# A nanobody against the transglycosylase RlpA

The binder covered a surface of RlpA made mostly of loops, with a few strand residues alongside, where aromatic rings lay among charged side chains and accessible backbone. This target is an endolytic peptidoglycan transglycosylase from Hyphomicrobiales, and the sequence may represent one domain of it. All structures and binding outcomes here were computed, and none came from an assay.

Target sequence: MIRSTLGALAVLAWLAAAAQIARAETCRASFYGPESGHQTANGERFRPMGLSAAHRTLPFGTRLRVSANGRSVILRINDRGPFVRGRCIDLSLGAARALGIAGVAIVRLDHLH

Starting nanobody, 126 residues: EVQLLESGGGEVQPGGSLRLSCAASGFTSGILMMSWYRQAPGKQREWVSTIDRDGGTFYAESVKGRFTISRDNAKNTLYLQMSSLRAEDTAVYYCAAVVRRGYGSDYYPHGVTEYWGQGTLVTVKP

A model of the two together, with the target as the first chain:
């Protein structure tokens, strides 16, 4: 008589995957370039072609994997905003170009540790 | 000069309550939002709560239902009412304000600076 022990391992794998998915955020994004000035909200020089973003509440230095159009980039939060309802992140121009974003787009945000 | 000064920290038993205050002064531009952050020993600073210019309130999942953010515009003071405190709430609590640069004119859509207080310690006994 052969008993299957795969059920417990499969359940643990499903729970781990669900936990990771629950930490992801889907978000309406736009982008900004040098027209926004040369300083971000944390006081550093804004580098429009760098990999950075503005977020209303994430601590400065937070690293995110941002995904859209089958691409992803890793960026850090160094700015605040957007201050309008319906958007939750504004990307640097360099990040937007790396993701193939030319306007407002839906992106996936994954926090990195 | 721009100043944020936290007060009201202290030692409490589990399940206790504290009210934190943050007095804001020296601002010549509009405040877009004010927030509380906290940092436990050996951990990264984390967002706790925000109140925006229109009075909308937002909370981290870990504090929803236990903490209440509020603002007294006449006193230019931000509050955090903390209740049902737990050992994991032990941290230095920081006030922050996001302020628009310049005279009411927005030459830059993201032209803001975030100012920080020096922090107030909250200790919840084990």
């Amino acid at each position: 008589m052969i008993r299957s022990t795969l059920g417990a391992l499969a359940v643990l794998a499903w729970l781990a995957a669900a936990a990771q998915i629950a930490r992801a955020e889907t978000c309406r994004a736009s982008f900004y370039g040098p027209e926004s000035g040369h300083q971000t909200a944390n006081g550093e020089r804004f580098r429009p072609m760098g990999l950075s973003a503005a977020h209303r509440t994430l601590p400065f230095g937070t690293r995110l994997r941002v995904s859209a159009n089958g691409r992803s980039v890793i960026l850090r939060i160094n700015d605040r905003g957007p201050f309008v309802r319906g958007r939750c992140i504004d990307l640097s121009l360099g990040a937007a170009r790396a993701l193939g974003i030319a306007g407002v787009a839906i992106v996936r945000l994954d926090h990195l540790h | 000069e721009v100043q944020l000064l936290e007060s009201g920290g202290g030692e409490v038993q589990p399940g206790g309550s504290l009210r934190l205050s943050c007095a804001a002064s020296g601002f010549t531009s509009g405040i877009l939002m004010m927030s509380w952050y906290r940092q436990a020993p050996g951990k990264q600073r984390e967002w706790v709560s925000t109140i925006d210019r229109d009075g909308g309130t937002f909370y981290a999942e870990s504090v929803k239902g236990r903490f209440t953010i509020s603002r007294d515009n006449a006193k230019n003071t931000l509050y955090l009412q903390m209740s049902s405190l737990r050992a994991e709430d032990t941290a230095v609590y920081y006030c922050a304000a996001v302020v628009r640069r310049g005279y009411g004119s927005d030459y830059y859509p993201h032209g803001v600076t975030e100012y920080w207080g020096q922090g107030t310690l909250v200790t919840v006994k084990p």

Numbering runs sequentially along each chain and follows no antibody scheme. All mutations were in the binder. Each variant was built on the best design so far, the incumbent, and its mutations were kept only if it came out ahead.

In the starting model, binder L32 and M33 from CDR1 and V98 and V112 from CDR3 gathered around target F83. Target R80 met binder Y37, V98 and E114, while the framework aromatics Y37 and W47 covered target T57 and P59.

## Variant 1: H110P

With H110P adopted, the target was predicted to be held more weakly. This CDR3 histidine had rested against target Y32 and D90 and hydrogen-bonded to the aspartate. Proline cannot donate that bond, a plausible cost, though the variant gave no reliable pose to inspect. The starting design remained the incumbent.

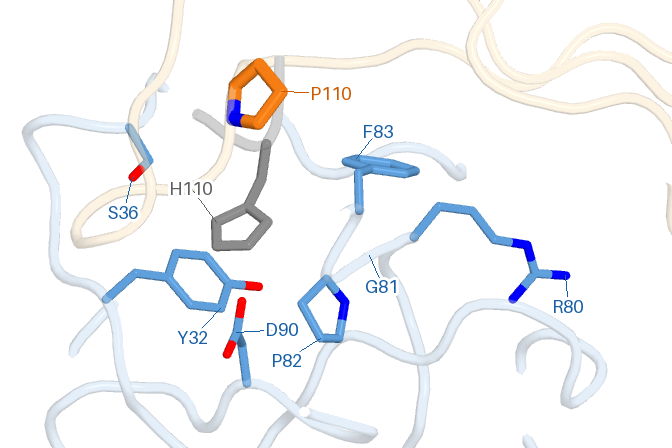
H110P, with the old side chain in gray, the new one in orange, and target residues including Y32 and D90 in blue. In every panel, a dashed line is a polar contact in that particular model; some don't hold up in repeat predictions, and the text doesn't count them.

## Variant 2: H110W, V112I, E114F

Think of H110W, V112I and E114F as a large predicted downgrade to binding. Binder E114 had formed a salt bridge with target R80, touched F60 and made a main-chain hydrogen bond with A41. Phenylalanine removed the charge while the other two positions gained bulk. No dependable complex emerged, and the blame could not be divided.

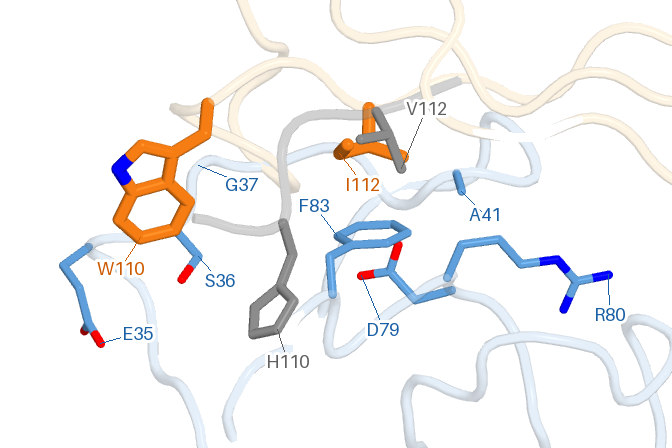
H110W and V112I laid onto the earlier pose, near target S36, R80 and F83.

## Variant 3: V112Y, T113M, E114Y

Put simply, V112Y, T113M and E114Y made the modelled binder stick less tightly. Three consecutive CDR3 residues grew larger where the loop had met target F83, A41 and R80. Their new placement was uncertain, but crowding and the missing carboxylate were both reasonable suspects.

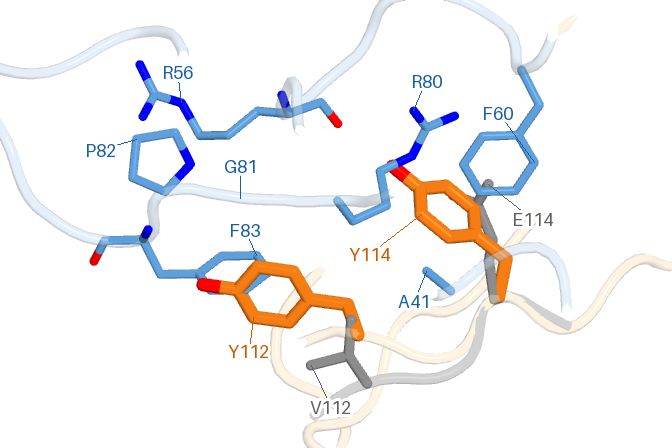
V112Y and E114Y superimposed on the earlier pose, beside target F60, R80 and F83.

## Variant 4: L32D, Y108Q, P109L

Modelled together, L32D, Y108Q and P109L appeared to impair binding severely. Binder L32 had lain against target F83, P109 had grazed that ring, and Y108 had covered target S36. A carboxylate is a poor substitute for leucine beside a phenyl ring, although with three changes and no trustworthy pose that was only one possible cause.

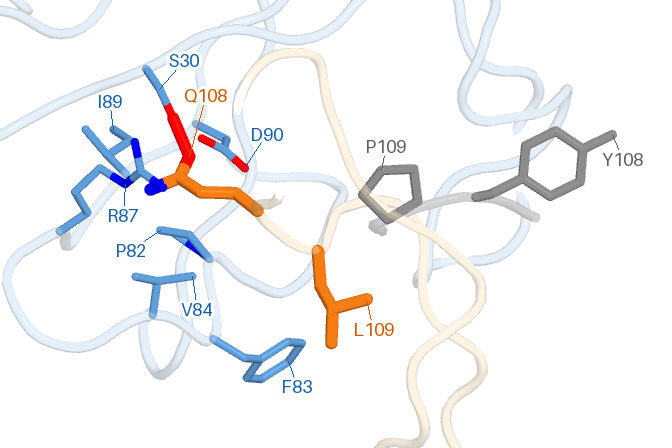
P109L and Y108Q, with target P82, F83, R87 and D90.

## Variant 5: V98D, R101M, V112M

With V98D, R101M and V112M applied, predicted binding was reduced. Binder V98 had touched target R80 and F83, V112 had shared F83, and R101 had engaged target Q39. Aspartate might seem a good partner for R80, but burying it beside F83 could cost more than the pairing returned. The model was too uncertain to settle that.

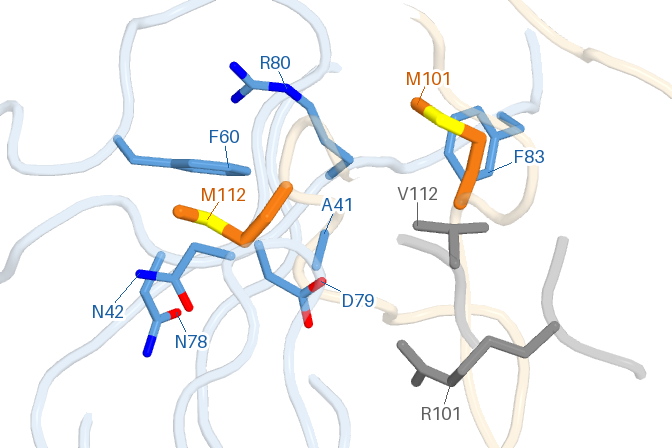
V112M and R101M laid onto the earlier pose, with target A41, R80 and F83.

## Variant 6: T113L

Adopting T113L was expected to loosen the hold on the target. The threonine had only brushed target A41, and the leucine could not be placed with confidence, so the contacts did not explain the loss. A β-branched residue may have helped keep this stretch of CDR3 extended.

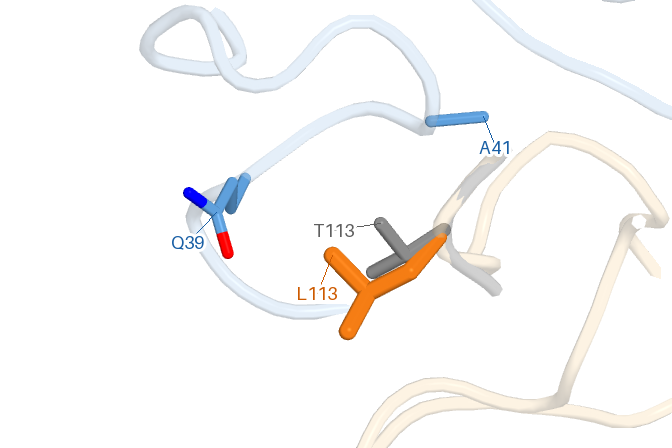
T113L superimposed on the earlier pose, near target Q39 and A41.

## Variant 7: M33F

M33F amounted to a downgrade in computed binding. The methionine had fitted against target R56 and F83. Another ring beside F83 might look attractive, but no convincing docking resulted, perhaps because a rigid phenyl group could not follow the path of a flexible, unbranched chain.

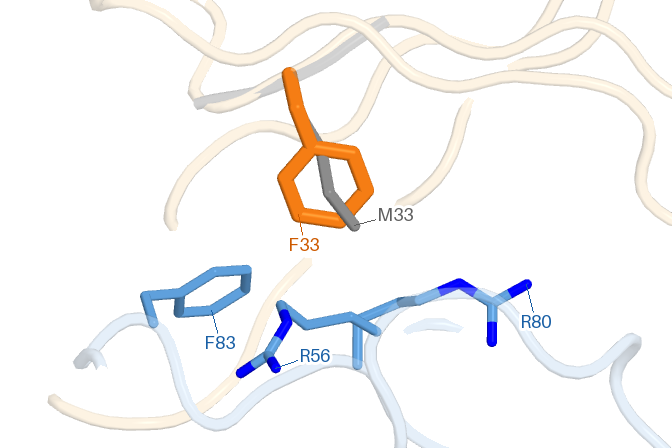
M33F laid onto the earlier pose, among target R56, R80 and F83.

## Variant 8: P109L

In short, P109L alone made the binder stick less tightly in the prediction and left its orientation unresolved. The proline's glancing contact with target F83 hardly accounted for that. Its restraint on the CDR3 backbone may have mattered more.

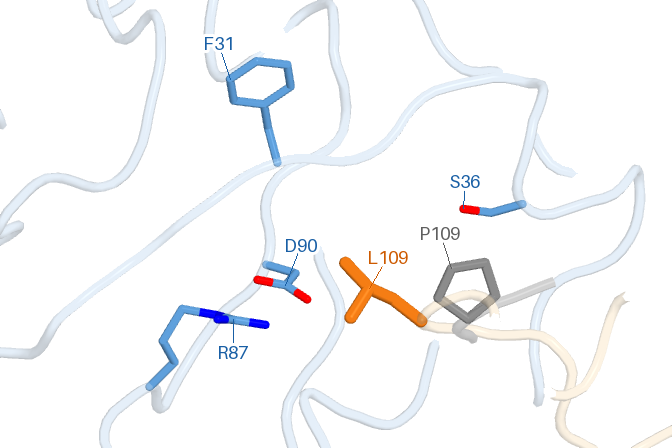
P109L, with target F31, S36, R87 and D90.

## Variant 9: R101G

The change modelled here was R101G, and it appeared to impair binding. The arginine had lain along target Q39 and hydrogen-bonded to its backbone. Although no firm pose emerged, glycine has no side chain for either job and probably loosened the loop too.

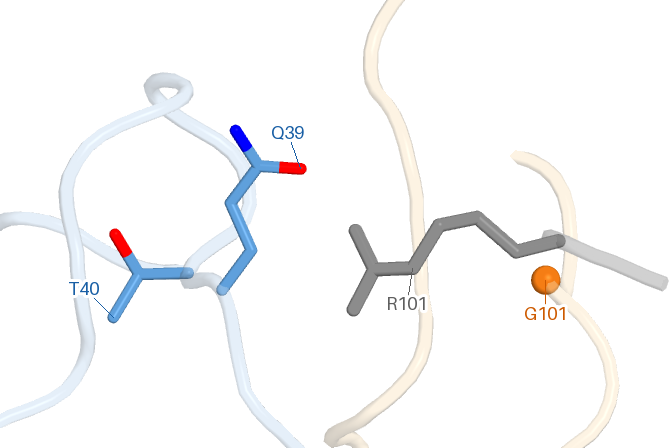
R101G beside target Q39 and T40.

## Variant 10: V98Y, Y107R, V112G

With V98Y, Y107R and V112G in place, computed binding fell. Of the two binder valines against target F83, one became much larger and the other lost its side chain, while Y107 had made no persistent contact. The fit around F83 may have suffered, but the new geometry was undetermined.

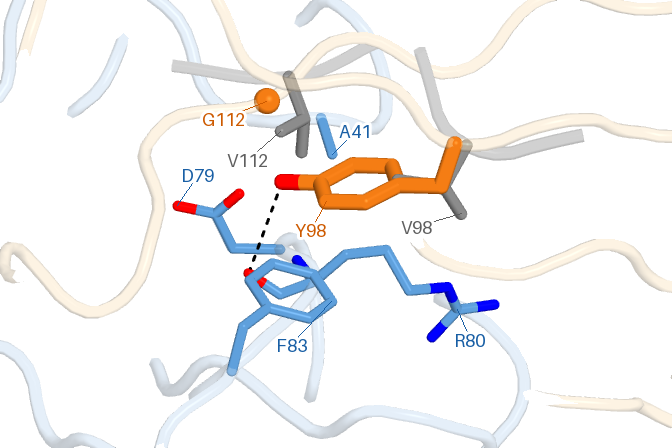
V98Y and V112G, with target A41, D79, R80 and F83.

## Variant 11: G102R, V112A, E114M

Taking on G102R, V112A and E114M gave a weaker predicted grip and no settled pose. Binder G102 had no steady partner to lose. Alanine offered target F83 less surface, and methionine could not replace the salt bridge to target R80, so either might have contributed.

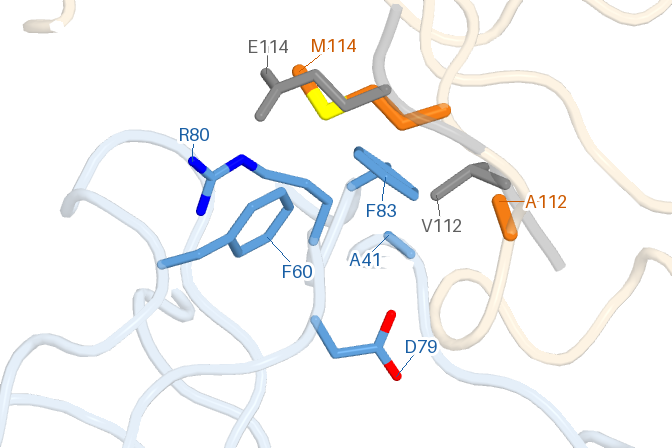
E114M and V112A near target A41, F60, R80 and F83.

## Variant 12: V98K

Read V98K as a downgrade to modelled binding. It put a long, positive side chain where valine had nestled against target R80 and F83. Both bulk and repulsion from the arginine were plausible penalties, though the lysine's own contacts could not be established.

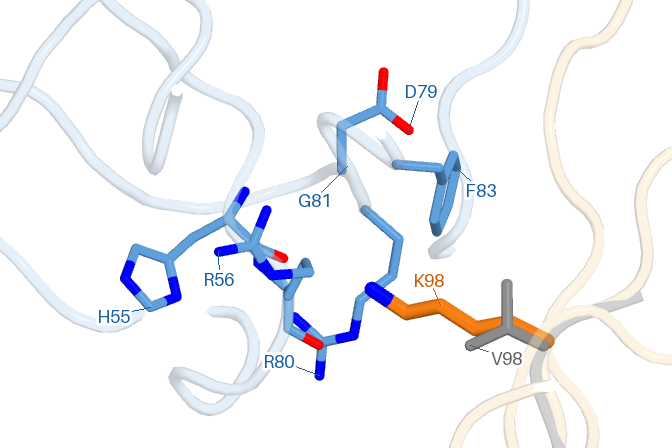
V98K superimposed on the earlier pose, with target R56, D79, R80 and F83.

## Variant 13: V98Y

Quite simply, V98Y alone made the binder stick less tightly in the model, again without a credible pose. Tyrosine carries no charge, so repulsion could not explain both single mutations here. The simpler inference was that the space by target R80 and F83 suited a small, nonpolar residue. The starting design was still the incumbent.

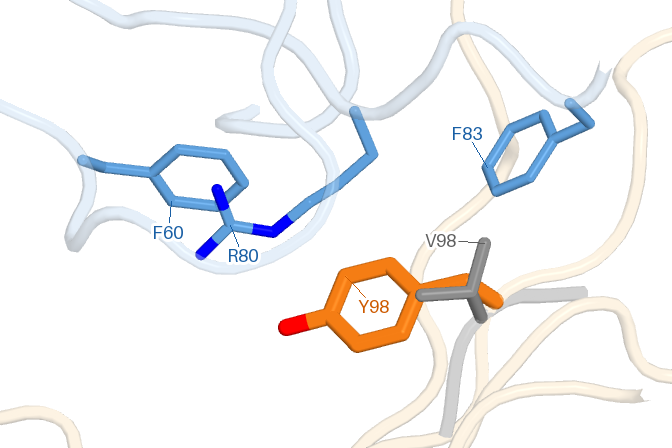
V98Y beside target F60, R80 and F83.

## Variant 14: M33Q, Y103G, H110P

Modelled as a set, M33Q, Y103G and H110P appeared to enhance binding greatly, and all three passed into a new incumbent. Binder Q33 stayed against target F83 and hydrogen-bonded to the backbone of R56, a residue that methionine had merely touched. Glutamine has a similar reach and flexibility but ends in an amide, which suits an available peptide group.

Binder position 103 made no lasting contact before or after, so any effect of glycine was presumably on loop shape. P110 retained target Y32 but lost D90, while neighbouring P109 settled against target Y32 and A54. Since H110P alone had been unfavourable, the gain probably depended on one or both of its companions, neither of which was isolated.

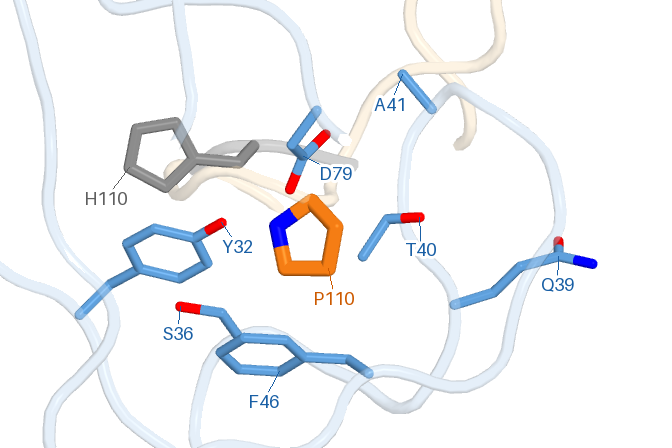
H110P, with target Y32, S36, Q39 and D79.

## Variant 15: L32W, R101Y, P110I

With L32W, R101Y and P110I applied to the new incumbent, predicted binding dropped sharply, and the set was discarded. The replaced residues had met target F83, Q39 and Y32, respectively. No reliable arrangement was found, but losing the arginine's hydrogen bond would fit the earlier result with glycine.

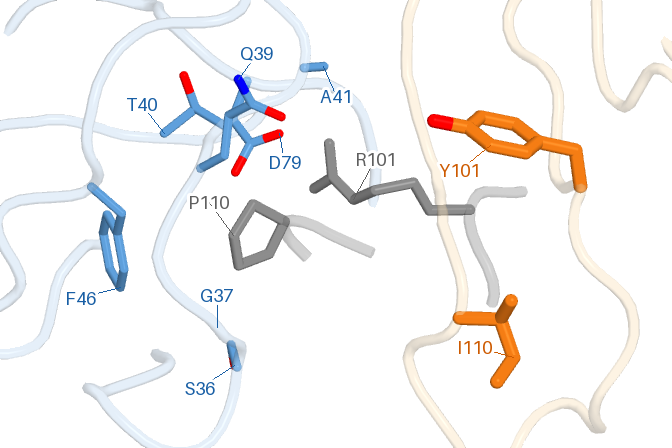
P110I and R101Y laid onto the earlier pose, near target S36, Q39 and T40.

## Variant 16: P110M, V112L, E114Q

Adopting P110M, V112L and E114Q was predicted to weaken the hold considerably. Glutamine kept the glutamate's shape but not its charge opposite target R80, leucine added bulk at target F83, and methionine freed the backbone near target Y32. Without a clear pose, none could be singled out.

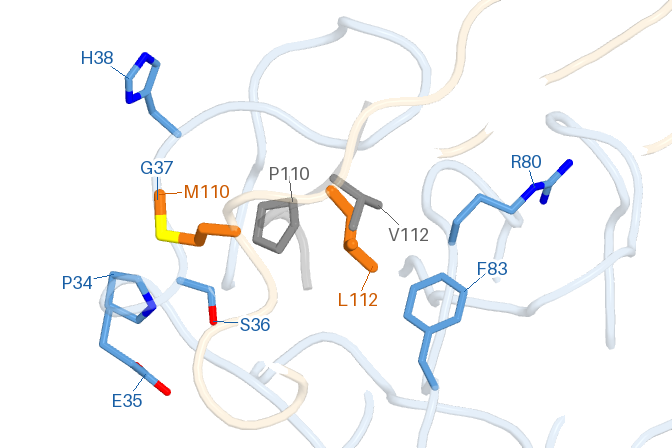
P110M and V112L superimposed on the earlier pose, with target E35, S36, R80 and F83.

## Variant 17: T113P

Think of T113P as a major downgrade to computed binding. The threonine's faint contact with target A41 again explained little, and the complex was poorly defined. Like leucine, proline may have disturbed the backbone that presented binder V112 and E114 to the target.

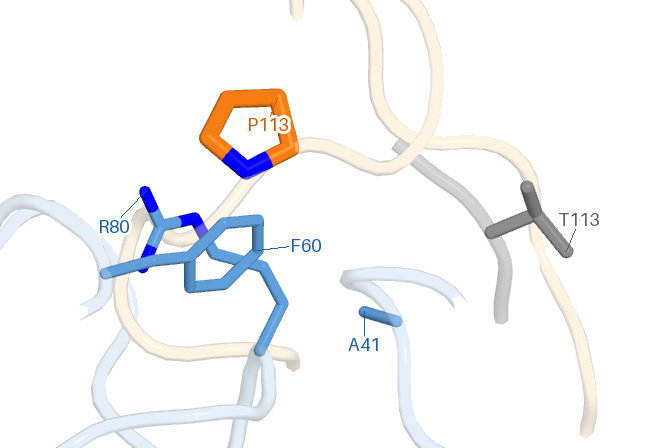
T113P laid onto the earlier pose, near target A41, F60 and R80.

## Variant 18: P110H

Put simply, P110H made the binder stick more tightly in the prediction, and this reversion became the incumbent. Histidine lay against target Y32, G81 and D90 and recovered its hydrogen bond to the aspartate, while binder P109 gave up target Y32 and A54. Histidine had now beaten proline in two backgrounds, suggesting that its polar contact was worth more than that extra packing.

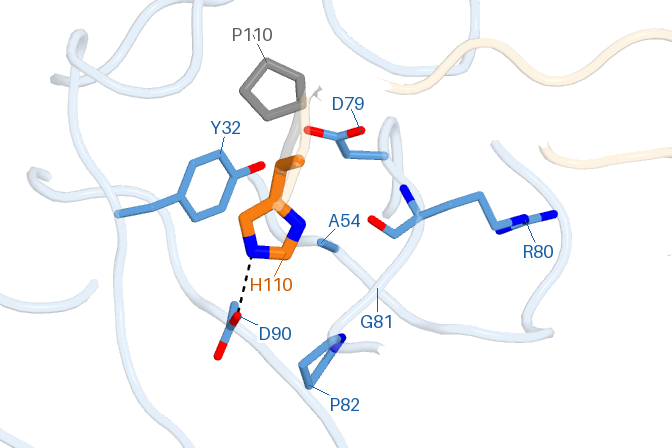
P110H among target Y32, A54, G81 and D90.

## Variant 19: E114K

The mutation modelled in this case was E114K, and it appeared to impair binding badly, so the incumbent stood. Lysine put a positive charge where glutamate had paired with target R80. No secure pose remained, but a broken salt bridge was consistent with every variant that had replaced this glutamate.

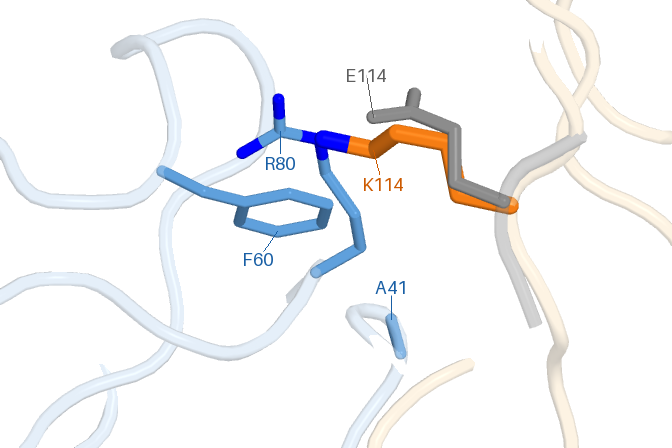
E114K superimposed on the earlier pose, beside target A41, F60 and R80.

## The resulting design: M33Q and Y103G

Variant 18 was the best overall, with predicted binding far better than the start despite differing only by M33Q and Y103G.

Final sequence: EVQLLESGGGEVQPGGSLRLSCAASGFTSGILQMSWYRQAPGKQREWVSTIDRDGGTFYAESVKGRFTISRDNAKNTLYLQMSSLRAEDTAVYYCAAVVRRGGGSDYYPHGVTEYWGQGTLVTVKP

Its interface was modelled with moderate confidence and preserved most of the original contacts. Binder Q33 kept its hydrogen bond to the backbone of target R56, though it no longer packed against F83. Binder D52 in CDR2 formed a salt bridge with target R85, and binder Y108 reached target E35 as well as S36.

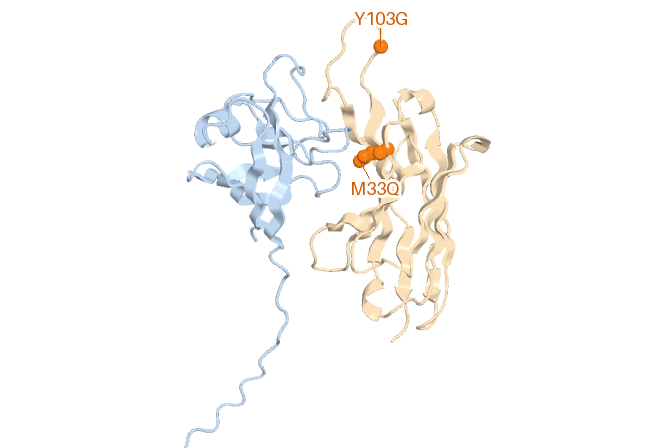
The final complex, with the target in pale blue, the binder in pale orange, and the changes from the start, M33Q and Y103G, as orange spheres.

## What this target wants from a binder

The predictions favoured specific polar partners: binder glutamate 114 for target R80, histidine 110 for target D90, and arginine 101 for the backbone of target Q39. Glutamine at binder position 33, reaching the backbone of target R56, was favoured together with glycine at 103, although their shares of the gain remained unknown.

Around target F83, the models favoured modest aliphatic side chains, most clearly binder V98. Binder L32 and V112 fitted that picture but were only ever changed alongside other residues. Framework Y37 and W47 supplied contacts around target T57 and went untested.

The predictions argued against positive charge facing target R80, aromatic bulk at binder positions 33 and 98, and removal of the acid at 114. They also favoured keeping binder P109 and T113, which made little contact with the target but may have held CDR3 in shape.